# Antibody variants against competence protein ComFB

The target is competence protein ComFB from Paenibacillaceae: MISSRDLSILNVMEPIVSHLFEDNYVKTGALKCACDKCQLDIILLTLNHLTPHYTSSQAGEAYIKAHYLEPQLQSDVLREITNAVKVIEEHPNH

The starting antibody Fv, numbered sequentially along each chain, is: VH: QITLKESGPTLVKPTQTLTLTCTVSGFSLTSYAVNWIRQPPGKALEWLGVILGSGQTQYNAAFMSRLTITKDNSKNQVVLTMNNMDPVDTATYYCARDETGLLFTPPAYWGQGTLVTVSS VL: DIQMTQSPSSLSASVGDRVTITCKASQDIEDYLAWYQQKPGKAPKLLIYDASSRATGVPDRFSGSGYGTDFTFTISSLQPEDIATYFCQQYLNSRSTFGQGTKLEIK

Structure prediction before any mutation:
């Protein structure tokens, strides 16, 4: 059977979360600790609280990204990022 | 010290465009969101919209077609533009910032407010 | 939008009384709820955030509780300077909404 490592399988929430996290938390200086480990832990915790959206095509990726241009959906993602920031800043793994 | 101050016209005629400026001090607009909120005389507060540190904006759907929020980070200014003013838009207009810099926290730092009257 | 229904709309109480005000959200807002005090001609003052946390410098007679849709604000022993209008606010999403307020008076 085909493994995910041999396919161009993408959870489209990864680039969506990464983009919103960079623009609204990293670039703004909102984090108490911006080291690579804390940033990774925040992204992972965020992704684990969101419904994944897998695709293997550029068309599928573009469709999902366009859907997440909706302000309410972006707000939902940002809220999960803030929740993750609060958790990681209380219990950092470094 | 963190401060916000609203400035602009206090009297606007119906159909005209309102432009209000929020001048901030003691924090960077690249790091904090600034909200616009209004209060009609004797009525509840109404949230109008927000501009995030990133420059991304969100608007109340009821005002979306005639409302624009912009900012100039280097001038410490956030600007509200509201087209096609009507007498029902008479209110005190506030700009406000949260306490912590994390998104989804309530505003703790408010301007004094500016009363805008819309009448012929 | 999430509607915030606040009750009562007005309230009269004596100095030293326990005062309770409620807000109900039209949908689950978790603990993303704040309480404000507003005196005539002044901007609102944040008292309680995240449903139950007191803002800096707020006296401990002010408290809040609740989760989900039903929230309570309490003044444990009313003081003369507490005459004001009190509002709740939800901030679960970027489209924040406010309760209509409770006018509190001393009898």
């Amino acid at each position: 059977m085909i493994s995910s490592r041999d396919l161009s399988i993408l959870n489209v929430m990864e680039p969506i979360v990464s983009h919103l996290f960079e623009d609204n938390y990293v670039k703004t200086g909102a984090l108490k600790c911006a080291c690579d480990k804390c940033q990774l832990d925040i992204i992972l915790l965020t992704l684990n609280h969101l419904t994944p959206h897998y695709t293997s095509s550029q068309a599928g990726e573009a469709y999902i990204k366009a859907h997440y241009l909706e302000p309410q959906l972006q707000s939902d993602v940002l809220r999960e990022i803030t929740n993750a920031v609060k958790v990681i800043e209380e219990h950092p793994n470094h | 010290q963190i401060t916000l101050k609203e400035s602009g016209p206090t009297l606007v005629k119906p159909t005209q465009t309102l432009t209000l400026t929020c001048t901030v001090s003691g924090f960077s607009l690249t790091s904090y969101a600034v909200n616009w909120i209004r209060q009609p005389p004797g009525k509840a507060l109404e949230w109008l919209g927000v501009i995030l540190g990133s420059g991304q904006t969100q608007y109340n759907a009821a005002f979306m077609s005639r409302l624009t929020i912009t900012k100039d980070n280097s001038k410490n200014q956030v600007v509200l533009t509201m087209n096609n003013m009507d007498p029902v838009d008479t209110a005190t207009y506030y700009c406000a910032r949260d306490e912590t810099g994390l998104l989804f926290t309530p505003p703790a730092y408010w301007g004094q407010g500016t009363l805008v009257t819309v009448s012929s | 939008d999430i509607q915030m229904t606040q009750s009562p709309s007005s309230l009269s109480a004596s100095v030293g009384d326990r005062v309770t005000i409620t807000c109900k959200a039209s949908q689950d807002i978790e603990d993303y709820l704040a309480w404000y005090q507003q005196k005539p001609g002044k901007a609102p003052k944040l008292l309680i955030y995240d449903a139950s946390s007191r803002a800096t410098g707020v006296p401990d007679r002010f408290s809040g509780s609740g989760y989900g849709t039903d929230f309570t604000f309490t003044i444990s022993s009313l003081q003369p300077e507490d005459i004001a209008t009190y509002f709740c606010q939800q901030y679960l999403n970027s489209r924040s909404t406010f309760g209509q307020g409770t006018k509190l008076e001393i009898k």

All structures and changes in binding described here are computed predictions, not measurements.

## The light-chain loops and CDR-H2

Trial 1 makes the light-chain swap Y32→E in CDR-L1. The starting design, which serves as the reference (the best design so far), cannot be placed reliably on the target, so Y32 has no assignable contacts. Predicted binding is weaker, and the swap is dropped. The variant cannot be placed either, leaving the loss without a structural explanation.

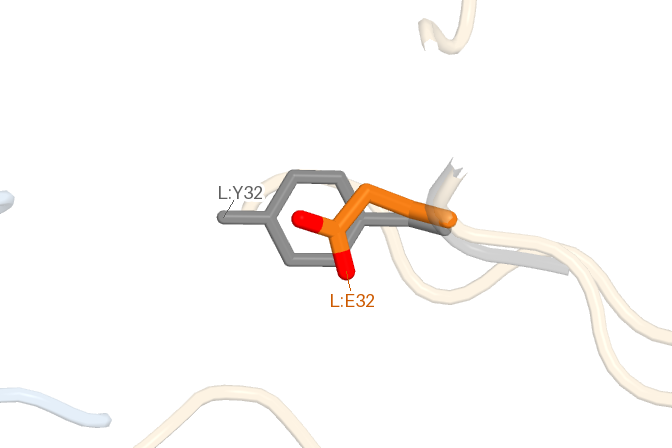
Light-chain Y32→E, with the old binder overlaid on the new pose, the old side chain gray and the new one orange; target residues, blue in close-ups, are too distant to appear here. Here and below, any dashes link polar atoms that lie close in one sampled model; only those that persist from model to model count as bonds in the text.

Trial 2 makes the light-chain swap S94→L in CDR-L3, where the serine's contacts are likewise unknown. The result is a large predicted gain, and this variant becomes the reference. The antibody now adopts a well-defined pose, with a backbone hydrogen bond between L94 and target S75. That bond does not require leucine, so the larger, nonpolar side chain may help by settling the loop against the target helix.

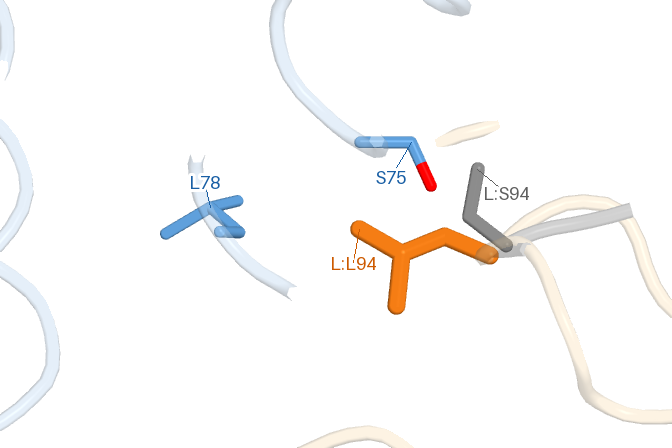
Light-chain S94→L, shown with target S75 and L78.

Trial 3 combines heavy-chain S54→Q / light-chain Y32→E. In the reference, S54 of CDR-H2 rests against target D23 and hydrogen-bonds to target N24, while Y32 lies against target R79 and hydrogen-bonds to target N83. The modelled interaction gets much weaker, and neither swap is kept. No reliable pose remains. Glutamate might seem a natural partner for the target arginine, but this trial and the first suggest that tyrosine's ring and hydroxyl suit the site better.

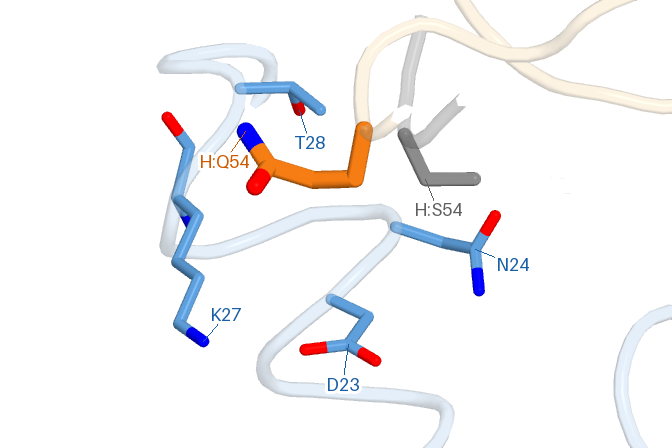
Heavy-chain S54→Q, shown with target D23, N24, K27 and T28.

## CDR-H3 and CDR-L3

Trial 4 makes the heavy-chain swap L103→P in CDR-H3. The leucine contacts target N24, Y25 and L78 and has a backbone hydrogen bond with Y25. The swap is predicted to be tolerated, without a gain, so the reference stands. Proline still touches target Y25, but the backbone bond moves to target T82. Among other shifts, light-chain D50 gains a salt bridge to target K86 and heavy-chain F104 loses contact with target T82. These changes may roughly cancel.

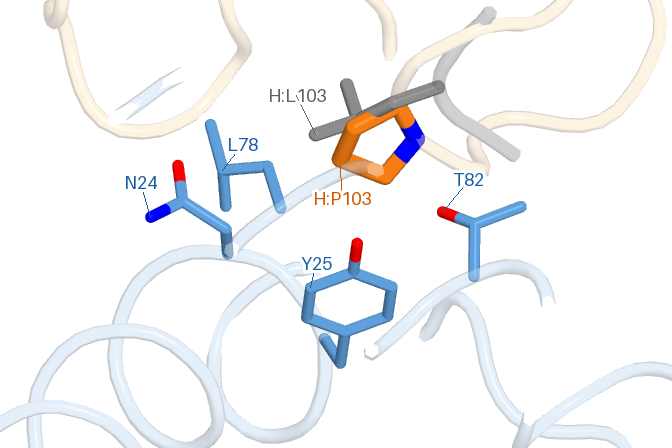
Heavy-chain L103→P, shown with target N24, Y25, L78 and T82.

Trial 5 makes the heavy-chain swap L102→E, replacing a leucine that sits against target Y25 and K86. A large predicted loss follows, and leucine stays. The complex no longer has a dependable pose. Despite the nearby lysine, this site probably needs nonpolar contact with the tyrosine ring and the lysine's hydrocarbon stem, where burying a carboxylate would be costly.

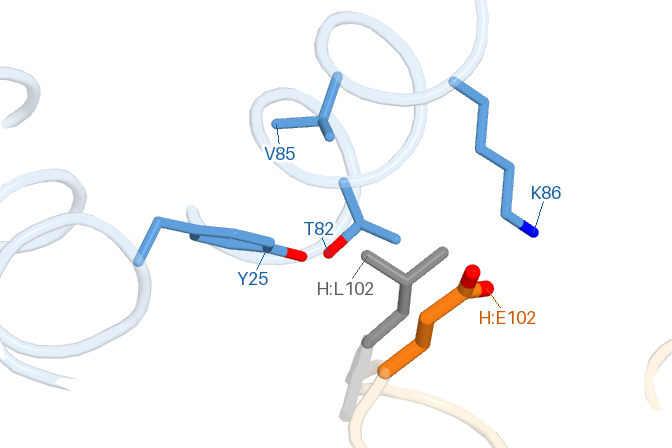
Heavy-chain L102→E, shown with target Y25, T82, V85 and K86.

Trial 6 tests heavy-chain L103→I, again replacing the leucine that meets target N24, Y25 and L78. Predicted binding is about the same, and the reference is unchanged. Isoleucine keeps the contacts with target N24 and Y25, including the backbone bond, but loses L78, while heavy-chain L102 gains contact with target V85. The position appears to accept more than one nonpolar shape.

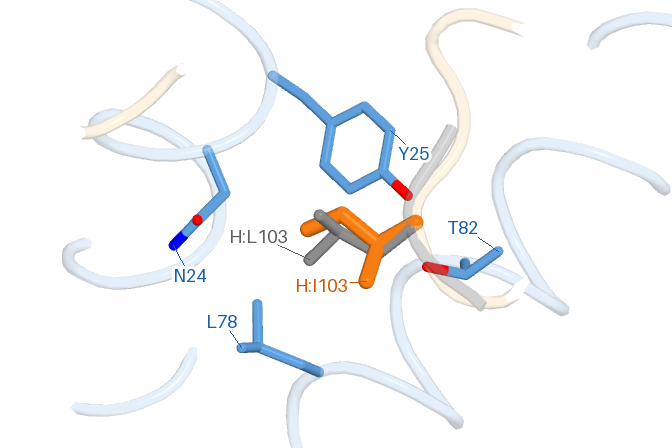
Heavy-chain L103→I, shown with target N24, Y25, L78 and T82.

Trial 7 makes the light-chain swap L94→A, at the residue with a backbone hydrogen bond to target S75. By the model, the variant is far less likely to bind, and it is set aside. Its placement on the target becomes uncertain. Alanine, like the original serine, is small, which suggests that side-chain bulk helps hold this loop in position.

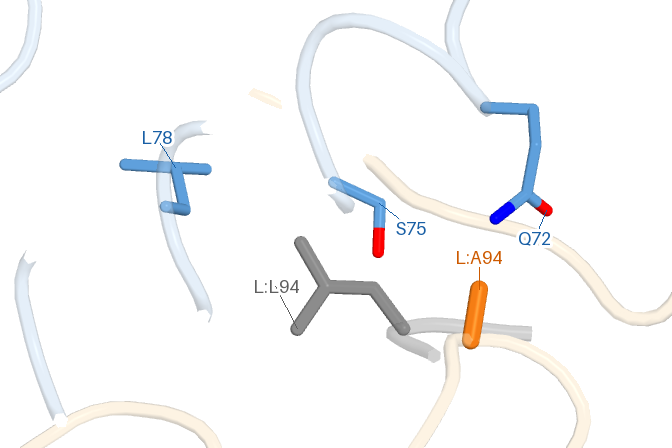
Light-chain L94→A, shown with target Q72, S75 and L78.

## CDR-H2 and the neighbouring loops

Trial 8 tests heavy-chain S54→Q alone, replacing the serine that touches target D23 and hydrogen-bonds to target N24. The swap is predicted to be damaging and is not kept. Glutamine contacts target D23 and K27 but lacks the bond to N24, and heavy-chain L103 loses its packing against target Y25. The longer side chain probably overshoots the serine's partner. The loss is smaller than in trial 3, implying that light-chain Y32→E adds to the damage there.

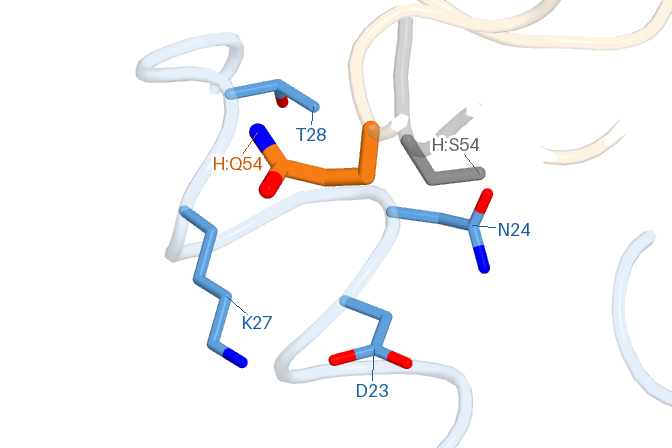
Heavy-chain S54→Q as a single swap, shown with target D23, N24, K27 and T28.

Trial 9 combines heavy-chain L103→V / light-chain L94→T. L103 contacts target N24, Y25 and L78, and L94 has the backbone bond to target S75. Predicted binding is much weaker, so both leucines stay. Valine touches target Y25 and L78 and forms a backbone bond with target T82. Threonine only grazes target P71, Q72 and S75, without the hydrogen bond. The earlier single swaps point to light-chain position 94 as the likelier cause, although this pair does not isolate it.

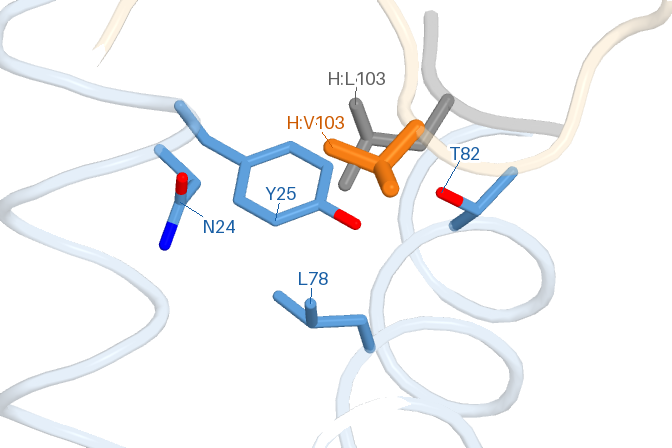
Heavy-chain L103→V, shown with target N24, Y25, L78 and T82.

Trial 10 makes the heavy-chain swap G53→Y, at a glycine in marginal contact with target T28. The outcome is a large predicted loss, and glycine is retained. Tyrosine lies against target N24 and T28 and hydrogen-bonds to N24, but heavy-chain S54 loses its own bond to that residue, and heavy-chain L102 shifts from target K86 to V85. The contacts alone do not explain so large a loss; the ring may crowd the loop, or the backbone may need glycine's flexibility.

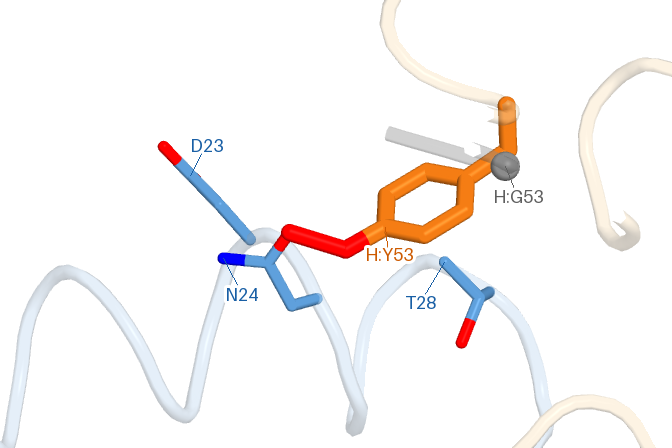
Heavy-chain G53→Y, shown with target D23, N24 and T28.

Trial 11 makes the heavy-chain swap Q58→F, replacing a glutamine that only brushes target P71. The modelled interaction gets stronger, and the variant becomes the reference. Phenylalanine now rests against that proline. Aromatic and proline rings often stack favourably, which probably accounts for the gain.

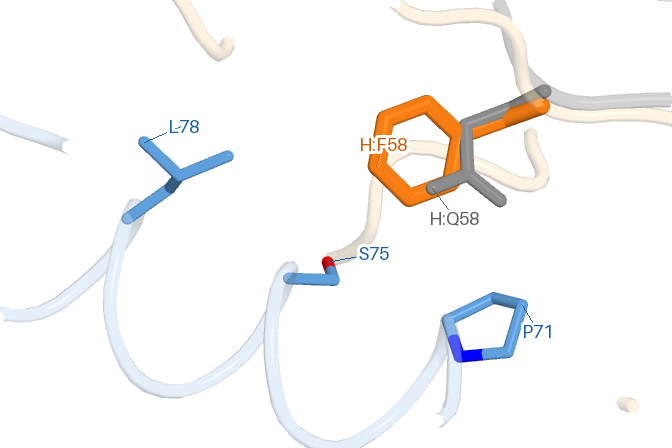
Heavy-chain Q58→F, shown with target P71, S75 and L78.

Trial 12 makes the heavy-chain swap Q56→M, at a glutamine that hydrogen-bonds to target Q74. The swap is predicted to be advantageous and is carried into the reference. Methionine fits against target L20, Q74 and L78. Elsewhere, heavy-chain L102 gains contact with target T82 and V85, while heavy-chain L103 loses target N24. Covering the target's leucines with a flexible, nonpolar side chain appears to be worth more than the lost hydrogen bond.

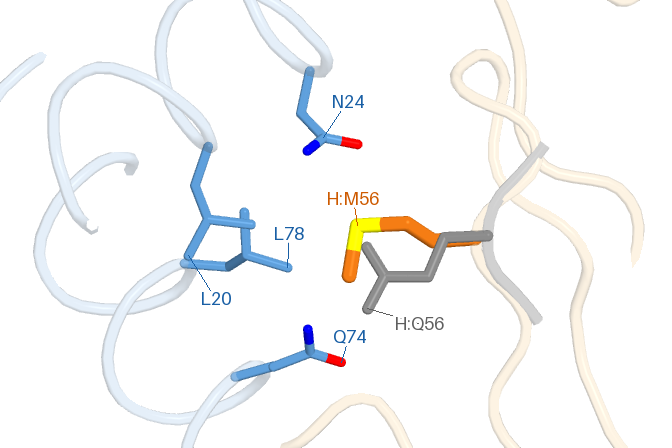
Heavy-chain Q56→M, shown with target L20, N24, Q74 and L78.

## The heavy-chain edge and CDR-L3

Trial 13 makes the heavy-chain swap T30→S in CDR-H1, where threonine scarcely reaches target T28. Predicted binding is essentially unchanged, and the reference stands. Serine makes the same faint contact, so the threonine's methyl group seems to contribute little.

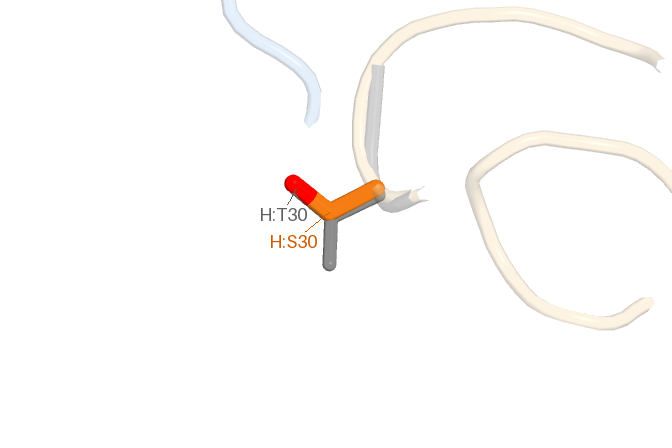
Heavy-chain T30→S, with no target residue near enough to be drawn.

Trial 14 makes the light-chain swap N93→Q, at an asparagine that lightly touches target Q72, S75 and R79. By the model, the variant is about as likely to bind, and it is not adopted. Glutamine makes fuller contact with target Q72, but this apparently adds little.

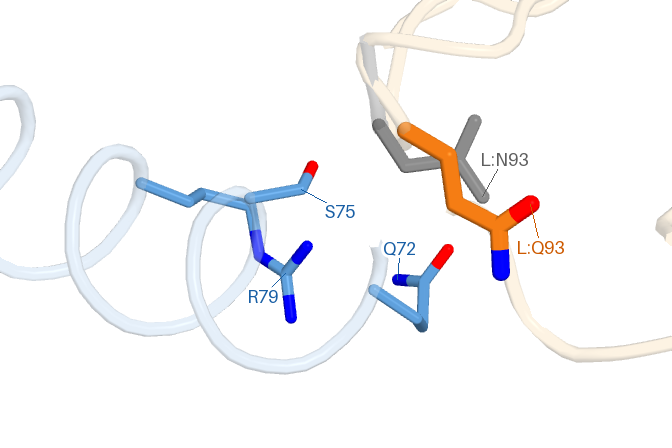
Light-chain N93→Q, shown with target Q72, S75 and R79.

Trial 15 combines the heavy-chain swaps G101→R / L103→P. G101 grazes target A30, and L103 in the current reference contacts target Y25 and L78. The pair is predicted to be tolerated but brings no gain and is not kept. Arginine lies against target G29 and A30 and hydrogen-bonds to the G29 backbone, while proline touches target Y25 and forms a backbone bond with target T82. Light-chain D50 gains a salt bridge to target K86, but light-chain L94 loses its bond to target S75, which may offset the new contacts.

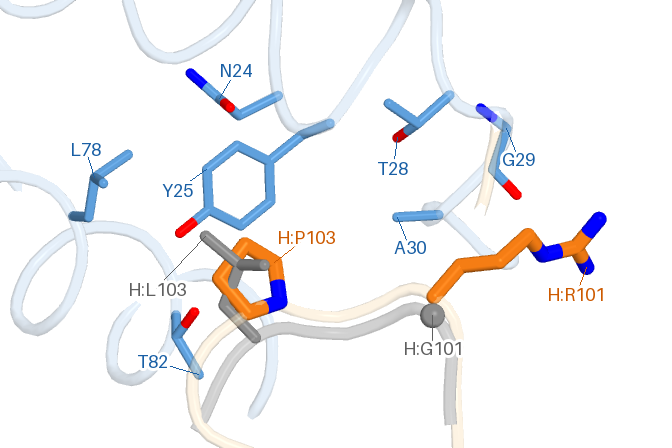
Heavy-chain G101→R / L103→P, shown with target N24, Y25, T28, G29, A30, L78 and T82.

Trial 16 combines heavy-chain G101→P / light-chain L92→Y. G101 has only its faint contact with target A30, while L92 lies against target R79 and shares a backbone hydrogen bond with it. Predicted binding is stronger, and both swaps enter the reference. Proline sits against target A30, and tyrosine preserves the interactions with target R79. Heavy-chain L103 regains target N24 and forms a backbone bond with target T82, and light-chain N93 gains a hydrogen bond to target Q72. Proline may stiffen CDR-H3 and tyrosine may cover the arginine better, but neither swap can be credited alone.

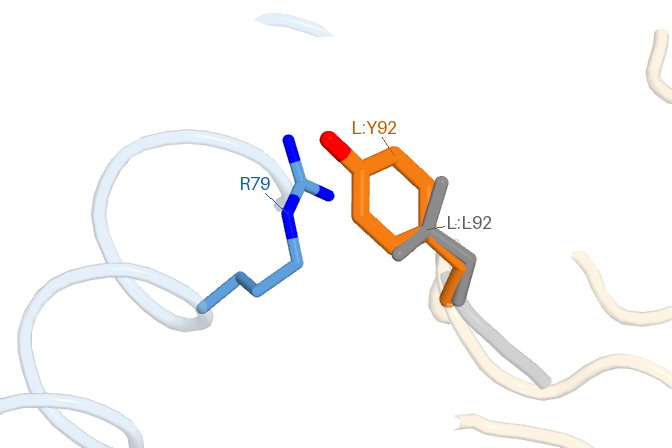
Light-chain L92→Y, shown with target R79.

Trial 17 combines heavy-chain S54→L / light-chain Y92→E. S54 touches target D23 and hydrogen-bonds to target N24, and Y92 meets target R79 through packing and a backbone bond. The result is a predicted loss, and the reference stands. Glutamate keeps those interactions and adds a salt bridge to target R79, yet light-chain N93 loses its hydrogen bonds to target Q72 and R79. Leucine, like glutamine before it, contacts target D23 and K27 without bonding to N24. The lost hydrogen bonds plausibly outweigh the salt bridge, though the effects of the two swaps cannot be separated.

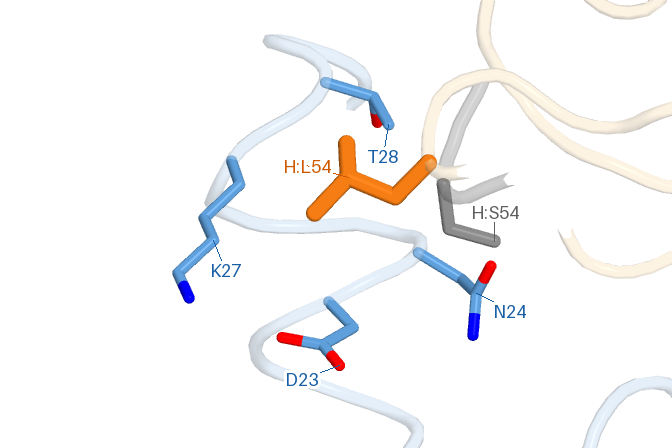
Heavy-chain S54→L, shown with target D23, N24, K27 and T28.

## The whole interface

The best design comes from trial 16 and carries heavy-chain Q56→M / Q58→F / G101→P and light-chain L92→Y / S94→L. Its interface is modelled with confidence, and its predicted binding is much stronger than that of the starting design.

Its sequence is: VH: QITLKESGPTLVKPTQTLTLTCTVSGFSLTSYAVNWIRQPPGKALEWLGVILGSGMTFYNAAFMSRLTITKDNSKNQVVLTMNNMDPVDTATYYCARDETPLLFTPPAYWGQGTLVTVSS VL: DIQMTQSPSSLSASVGDRVTITCKASQDIEDYLAWYQQKPGKAPKLLIYDASSRATGVPDRFSGSGYGTDFTFTISSLQPEDIATYFCQQYYNLRSTFGQGTKLEIK

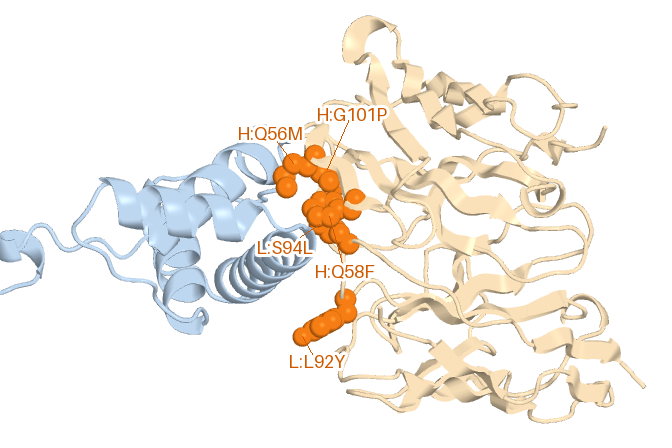
The whole final complex, with the target pale blue, the binder pale orange and the side chains that differ from the start shown as orange spheres.

The predictions favour a largely nonpolar heavy-chain surface against the ComFB helices. Heavy-chain L102, L103 and F104 together cover target residues including Y25, L78, T82, V85 and K86, and position 103 also accepts isoleucine or proline. In CDR-H2, the preferred side chains are methionine at 56, against target L20 and Q74, and an aromatic ring at 58, against target P71. Small residues suit the other end of that loop: glycine at 53, and serine at 54 to bond with target N24.

On the light chain, the predictions favour leucine at 94, beside target S75, and tyrosine at 32, against target R79 and N83. Light-chain Y92 and heavy-chain P101 are supported as a pair. Polar contacts complete the modelled interface, linking light-chain N93 to target Q72 and R79, light-chain D50 to target K86, and heavy-chain S31 to the backbone of target T28.

The predictions disfavour small side chains at light-chain 94, larger ones at heavy-chain 53 or 54, and glutamate in place of heavy-chain L102 or light-chain Y32. A nearby arginine or lysine on this target is not reason enough to trade a well-packed side chain for an acidic one.